# Mutations in a minibinder against a Shimia transcriptional regulator

The starting design is an 80-residue minibinder that rests its first helix, two strands and nearby loops against a winged helix-turn-helix transcriptional regulator from Shimia.

Target: MSDMKWTDLPNEGCSVARTMSVLGDRWTLLILRDTLFGIRRFDDIQKRLGITRHVLSDRLKRLETHGLLERKPYQERPPRHEYHPTQSAKDFVPVMQAMTGWAQAHLPTDKPEPYRFLDRKTRQPTAPKVIDTNTGTEITANSIWVETNRD

Starting design: MEVFVNDEGLLIDKEGNREIILGAGYKDFEPDATPKDKRRVLEIRLEDFQEVARNVADEPELHAAVLELIREVEEAIRAL

Here is the predicted structure of the unmutated complex.
Amino acid sequence: MSDMKWTDLPNEGCSVARTMSVLGDRWTLLILRDTLFGIRRFDDIQKRLGITRHVLSDRLKRLETHGLLERKPYQERPPRHEYHPTQSAKDFVPVMQAMTGWAQAHLPTDKPEPYRFLDRKTRQPTAPKVIDTNTGTEITANSIWVETNRD
Amino acid sequence: MEVFVNDEGLLIDKEGNREIILGAGYKDFEPDATPKDKRRVLEIRLEDFQEVARNVADEPELHAAVLELIREVEEAIRAL
């Protein structure tokens, strides 16, 4: 094989594809968001999102299995649990910040923003950028090359 | 920055803004919670607030407010 066809590019090991395997449905990322906001009880999350109990139970289990949430009992009778974000989940916050910036620029709406994200020290809205720590410069569509496994 | 603890036991600024990682307030007990259940909730909140205190140690006013919140939770545990 002299050259790999464009359509033969690998997908399964791809970090974006792995992210989507955990978070890539209608509800899972919104559930994670709500736990990061401090909404950590099953009935409270279910009420906010309006999803069925079966869907919520399944998605919380998935998030727990992949180490994004930790289930903590907070009442014995009846048994009740909270779902707390782990450090892995907290490390996703910068990605969510970039998503909000992108959506504000590219997915217009006439509905008011329900949340503002502010830098804690300056009290100004965040303006997230993705920075390459090796170069100190912003990663853009024009600043990167893509290399594939060969042979 | 000036911050205070609201009626729900959440740390907020004068405009109602809150730190995203701080989580839930410490007064969020179920109506049927026993003293043992309340202690468990308070212990969970104590762990959360202690983590926040470490994360904001470089902001003196906020750090002091979080330490006061921690003392409030510890007193609530003792009052059970």
């Amino acid at each position: 094989m002299s050259d790999m066809k464009w359509t033969d590019l690998p997908n399964e090991g791809c970090s974006v594809a792995r992210t989507m395997s955990v978070l890539g449905d209608r509800w899972t990322l919104l559930i994670l968001r709500d736990t990061l906001f401090g909404i950590r009880r099953f009935d409270d999350i279910q009420k906010r999102l309006g999803i069925t109990r079966h869907v919520l139970s399944d998605r919380l289990k998935r998030l727990e299995t992949h180490g994004l949430l930790e289930r903590k009992p907070y009442q014995e009778r009846p048994p009740r649990h909270e779902y707390h974000p782990t450090q892995s989940a907290k490390d996703f916050v910068p990605v969510m910040q970039a998503m909000t910036g992108w959506a504000q620029a590219h997915l217009p709406t006439d509905k008011p923003e329900p949340y503002r994200f502010l830098d804690r020290k300056t009290r100004q809205p965040t303006a997230p950028k993705v920075i390459d720590t090796n170069t100190g410069t912003e990663i853009t569509a024009n600043s990167i090359w893509v290399e594939t496994n060969r042979d | 920055m000036e911050v205070f603890v609201n009626d729900e036991g959440l740390l907020i600024d004068k405009e109602g803004n809150r730190e995203i990682i701080l989580g839930a307030g410490y007064k969020d007990f179920e109506p049927d919670a026993t003293p043992k259940d309340k202690r468990r909730v308070l212990e969970i909140r104590l762990e959360d607030f202690q983590e926040v205190a470490r994360n904001v140690a470089d902001e003196p006013e906020l750090h002091a407010a979080v330490l006061e919140l921690i003392r409030e939770v510890e007193e609530a545990i003792r009052a059970l």

The helix covers target Tyr74, while acidic binder residues pair with the surrounding arginines and lysines. Residues belong to the binder unless labelled as the target's. All structures and changes in binding described here are computed rather than measured.

## Gly24 and Arg26

The first mutant has glycine in place of Ala24, a strand residue grazing target Gly38, and arginine in place of Tyr26, a loop residue without lasting contacts. Predicted affinity is higher, and both mutations are kept. The Gly24 backbone hydrogen-bonds to target Arg40, and Arg26 forms a salt bridge with target Asp44 and a backbone hydrogen bond to target Arg41. Either mutation could supply the gain.

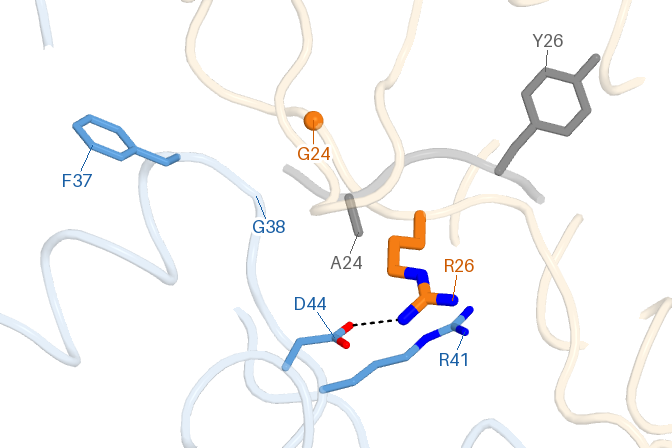
Positions 24 and 26 near target Phe37, Gly38, Arg41 and Asp44, with the old binder overlaid on the new pose (old side chains gray, new orange, target blue). In every panel, a dashed line is a polar contact in that particular model; the description keeps to bonds found in a majority of the models.

## Lys26 and Ala62

Lysine in place of Arg26, the partner of target Asp44, accompanies alanine in place of Leu62, which brushes target Arg120 from the second helix. The pair is expected to hurt. Neither new residue holds a contact, suggesting that positive charge alone is insufficient at position 26.

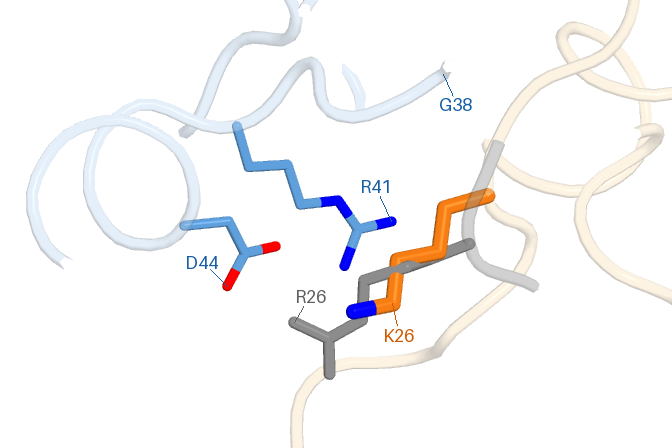
Lysine in place of Arg26, near target Arg41 and Asp44.

## Gln18 and Ser32

This mutant has glutamine in place of Arg18, a strand residue near target Arg116, and serine in place of Asp32, which hydrogen-bonds to target Gln75 from a loop. The calculation disfavors it. Gln18 makes no stable contact, Ser32 keeps the bond, and binder Arg40 loses its bond to the target Pro73 backbone. The cause is unclear.

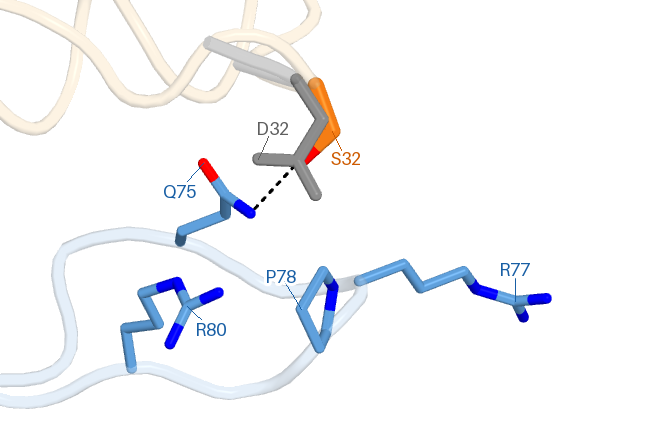
Serine in place of Asp32, near target Gln75 and Arg80.

## Met13

Methionine in place of Asp13 changes a strand residue that now only grazes target Arg123. Predicted affinity is much higher, making this the best design so far. Met13 is just as peripheral, but Ile21 gains packing against target Phe37 and Tyr115, and Arg26 against target Arg41. The effect may be indirect, since the methionine's own contacts do not explain it.

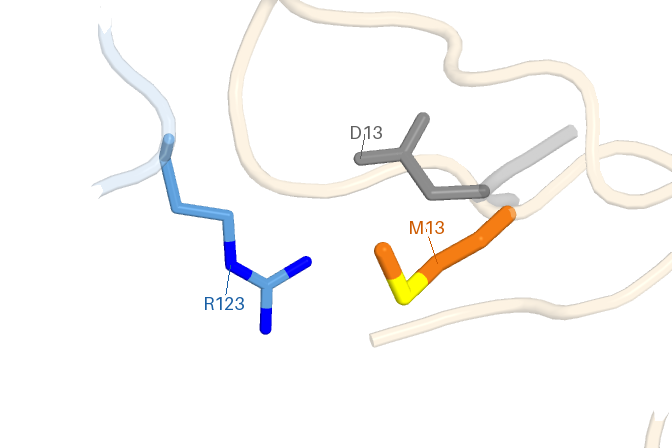
Methionine in place of Asp13, near target Arg123.

## Ser30 and Phe51

Serine in place of Glu30 alters a loop lying against target Tyr74, Gln75 and Arg80; phenylalanine in place of Glu51 alters the helical partner of target Lys90. Together they are predicted to be harmful. Ser30 only hydrogen-bonds to target Gln75, and Phe51 finds no partner. Long acidic side chains probably suit this basic surface better.

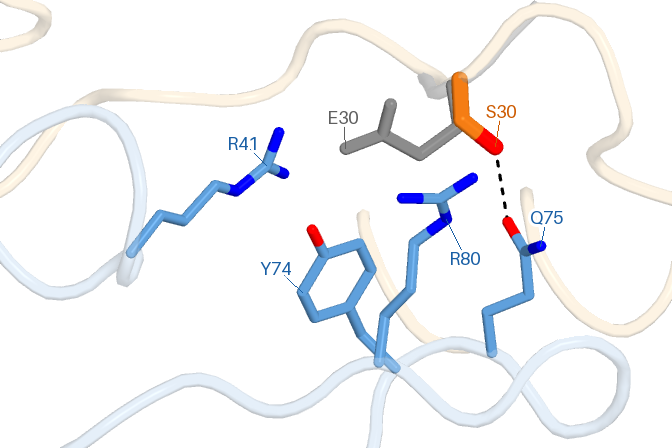
Serine in place of Glu30, near target Tyr74, Gln75 and Arg80.

## Phe10 and Phe59

Phenylalanine goes in place of both Leu10, a strand residue against target Phe37, Gly38 and Ile39, and Glu59, a loop residue paired with target Arg123. The mutant is predicted to be tolerated, without gain, and is not kept. Phe10 covers target Phe37 and Ile39, and Phe59 meets target Arg120 and Lys121, perhaps offsetting the lost salt bridge.

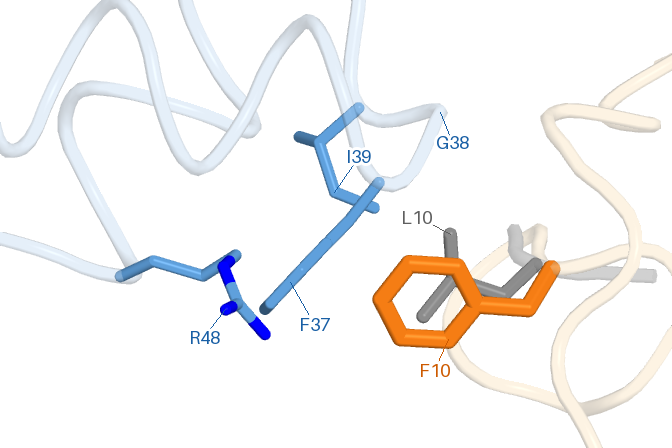
Phenylalanine in place of Leu10, near target Phe37 and Ile39.

## Val48

Valine in place of Asp48 changes the helix residue salt-bridged to target Arg40. Predicted affinity is lower. Valine only skims target Arg40 and His84, and the missing charge pair is the likely cost.

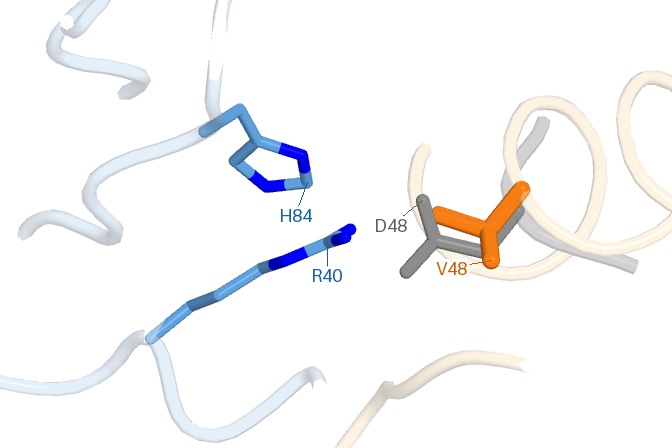
Valine in place of Asp48, near target Arg40 and His84.

## Phe26 and Ala44

Phenylalanine in place of Arg26, which contacts target Arg41 and Asp44, comes with alanine in place of Ile44, a helix residue against target Lys72 and Tyr74. The combination is predicted to be very damaging. Neither replacement stays in contact, so lost charge pairing and lost packing may both contribute.

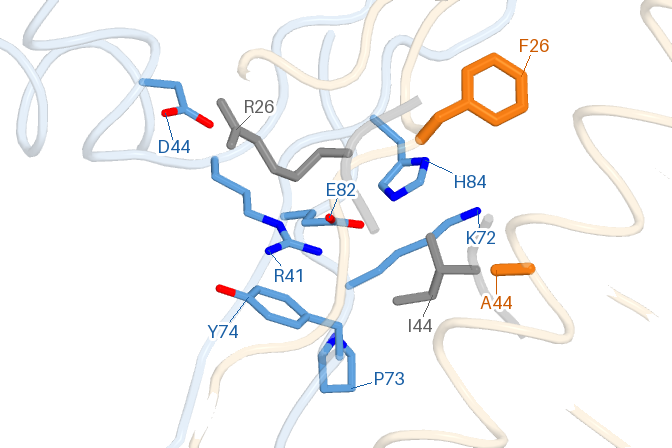
Phe26 and Ala44 with target Arg41, Asp44, Lys72 and Tyr74.

## Ser55 and Asp59

Serine in place of Asn55, a helix residue against target Arg120, joins aspartate in place of Glu59, the partner of target Arg123. Predicted affinity is essentially unchanged, and the best design so far stands. Ser55 hydrogen-bonds to target Arg120 and Asp59 keeps the salt bridge, so shorter side chains apparently suffice.

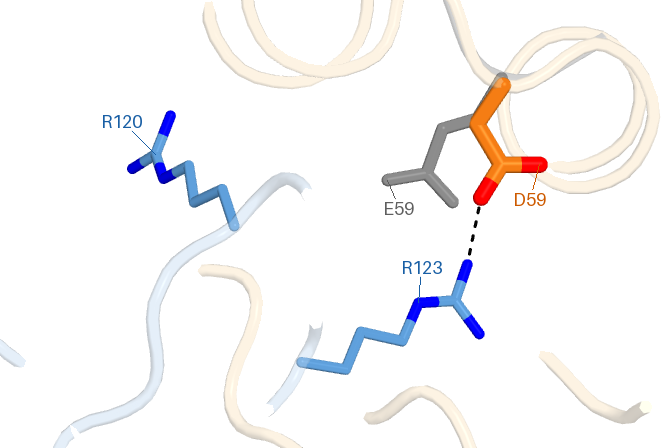
Aspartate in place of Glu59, near target Arg120 and Arg123.

## Glu10 and Val45

Here glutamate is in place of Leu10, which covers target Phe37 and Ile39, and valine in place of Arg45, the helical partner of target Glu82. The calculation strongly disfavors the mutant and cannot place it reliably. A charge on a hydrophobic patch and a lost salt bridge are both plausible causes.

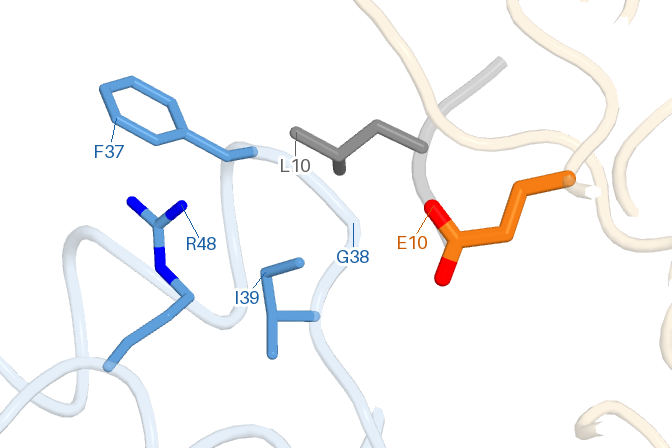
Glutamate in place of Leu10, overlaid on the earlier pose near target Phe37 and Ile39.

## Gly18 and Glu26

Glycine in place of Arg18, now against target Arg123, accompanies glutamate in place of Arg26, the partner of target Asp44. These mutations are expected to hurt. Both positions lose their contacts, although Lys27 takes over the salt bridge. Repulsion between Glu26 and target Asp44 may contribute.

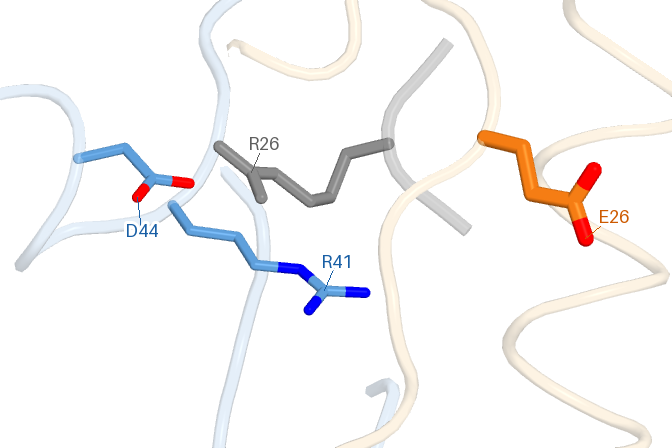
Glutamate in place of Arg26, near target Arg41 and Asp44.

## Tyr26 and Arg59

Tyrosine in place of Arg26 and arginine in place of Glu59 change the partners of target Asp44 and Arg123, respectively. Predicted affinity is lower. Tyr26 lies against target Arg40, Arg41 and Asp44, while Arg59 bonds to the target Arg120 backbone but approaches the like charge of target Arg123. The new contacts apparently fail to make up for the salt bridges.

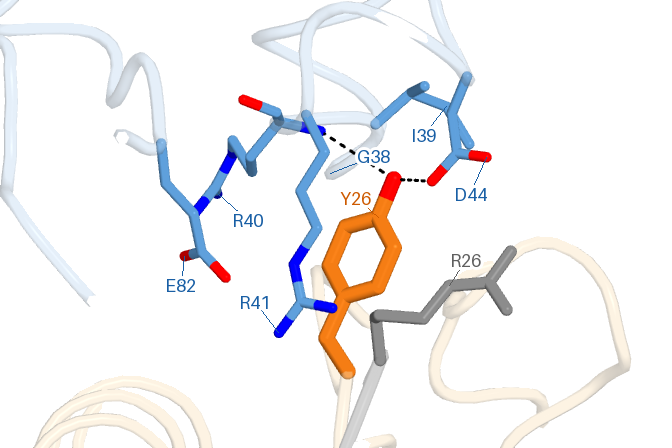
Tyrosine in place of Arg26, near target Arg40, Arg41 and Asp44.

## His44

Histidine in place of Ile44 changes only the residue resting on target Lys72 and Tyr74. It is predicted to be very harmful. His44 retains the lysine contact but loses the tyrosine, and Arg45 parts from target Glu82. A polar ring probably fits here less well than a branched hydrocarbon.

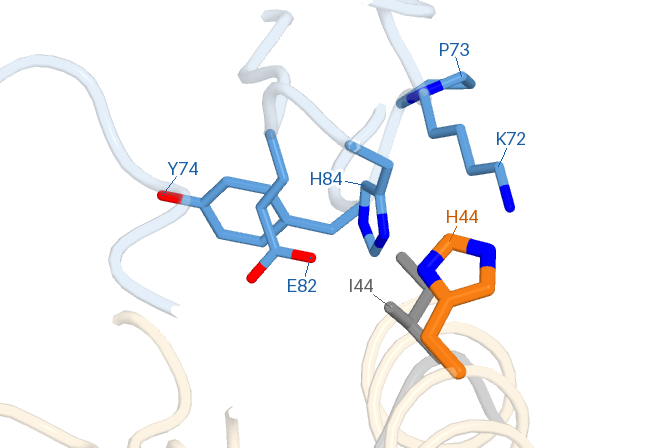
Histidine in place of Ile44, near target Lys72 and Tyr74.

## Gly15 and Lys44

This mutant has glycine in place of Glu15, a strand residue paired with target Arg123, and lysine in place of Ile44, beside target Lys72 and Tyr74. Predicted affinity is much lower, and no dependable binding arrangement emerges. Lys44 may repel target Lys72, while glycine removes a charge and could loosen the strand.

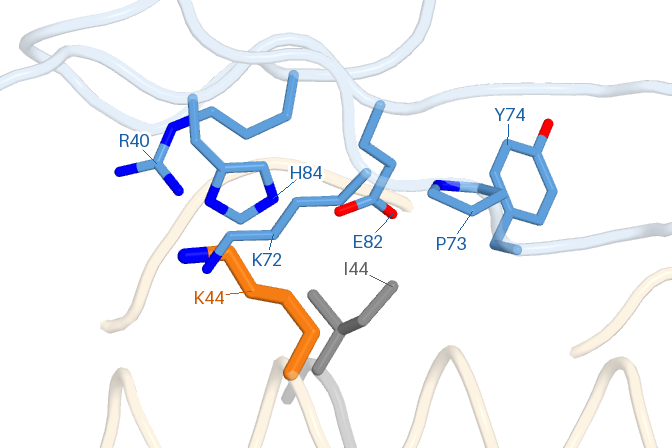
Lysine in place of Ile44, overlaid on the earlier pose near target Lys72 and Tyr74.

## Ser26 and Asn28

Serine in place of Arg26, the partner of target Asp44, joins asparagine in place of Asp28, whose loop backbone bonds to target Arg41. The pair is expected to hurt considerably. Asn28 keeps that bond, but Ser26 turns to target Glu82, which loses Arg45. Lys27 picks up target Asp44, seemingly without compensating for the rearrangement.

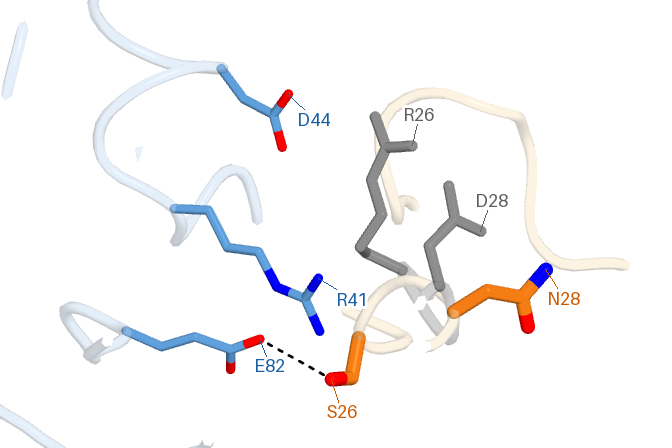
Ser26 and Asn28 with target Arg41, Asp44 and Glu82.

## Ser48 and Asp59

Serine in place of Asp48 and aspartate in place of Glu59 alter the partners of target Arg40 and Arg123, respectively. The calculation disfavors this mutant. Asp59 keeps its salt bridge, whereas Ser48 scarcely reaches target Arg40. Because Asp59 is tolerated alongside Ser55, position 48 is the likelier cause.

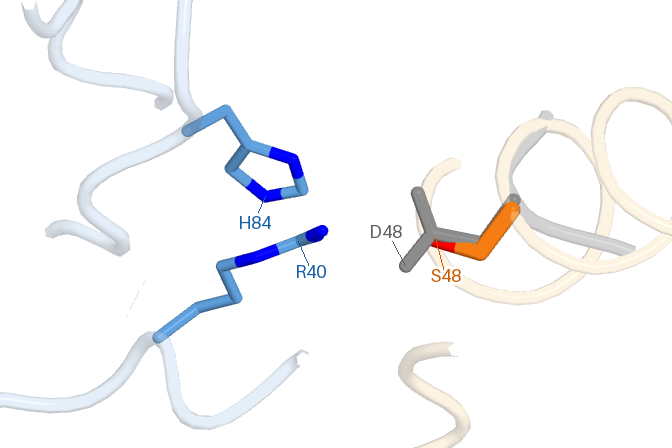
Serine in place of Asp48, near target Arg40 and His84.

## The final design

The best design overall has methionine in place of Asp13, glycine in place of Ala24 and arginine in place of Tyr26. Its predicted affinity is much higher than the starting design's, and its interface is modelled with confidence.

Final design: MEVFVNDEGLLIMKEGNREIILGGGRKDFEPDATPKDKRRVLEIRLEDFQEVARNVADEPELHAAVLELIREVEEAIRAL

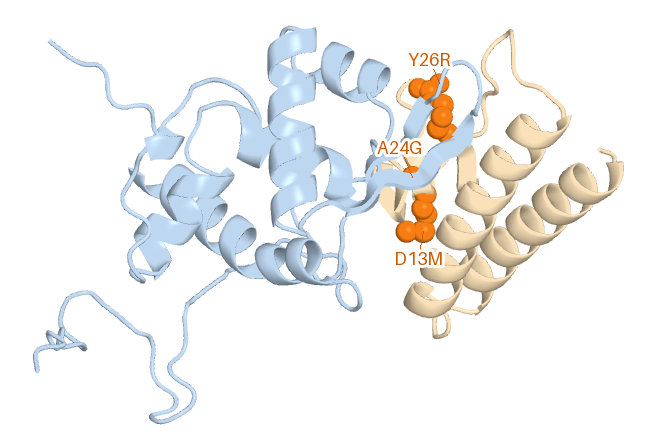
The final complex, with the target pale blue, the binder pale orange and the mutated side chains as orange spheres.

The predictions favor hydrophobic packing surrounded by complementary charges. Single mutations support a bulky aliphatic residue at position 44 against target Lys72 and Tyr74, an acid at 48 facing target Arg40, and methionine over aspartate at 13, for uncertain reasons. Paired mutations point less directly to arginine at 26 beside target Asp44, with glycine at 24, and to a hydrophobic residue at 10 over target Phe37 and Ile39. They also argue for retaining Glu30, Arg45 and Glu51, while positions 55 and 59 accept conservative changes. The calculations disfavor small or polar residues at 44, neutral ones at 48, and every tested combination that replaces Arg26 or puts a charge at 10.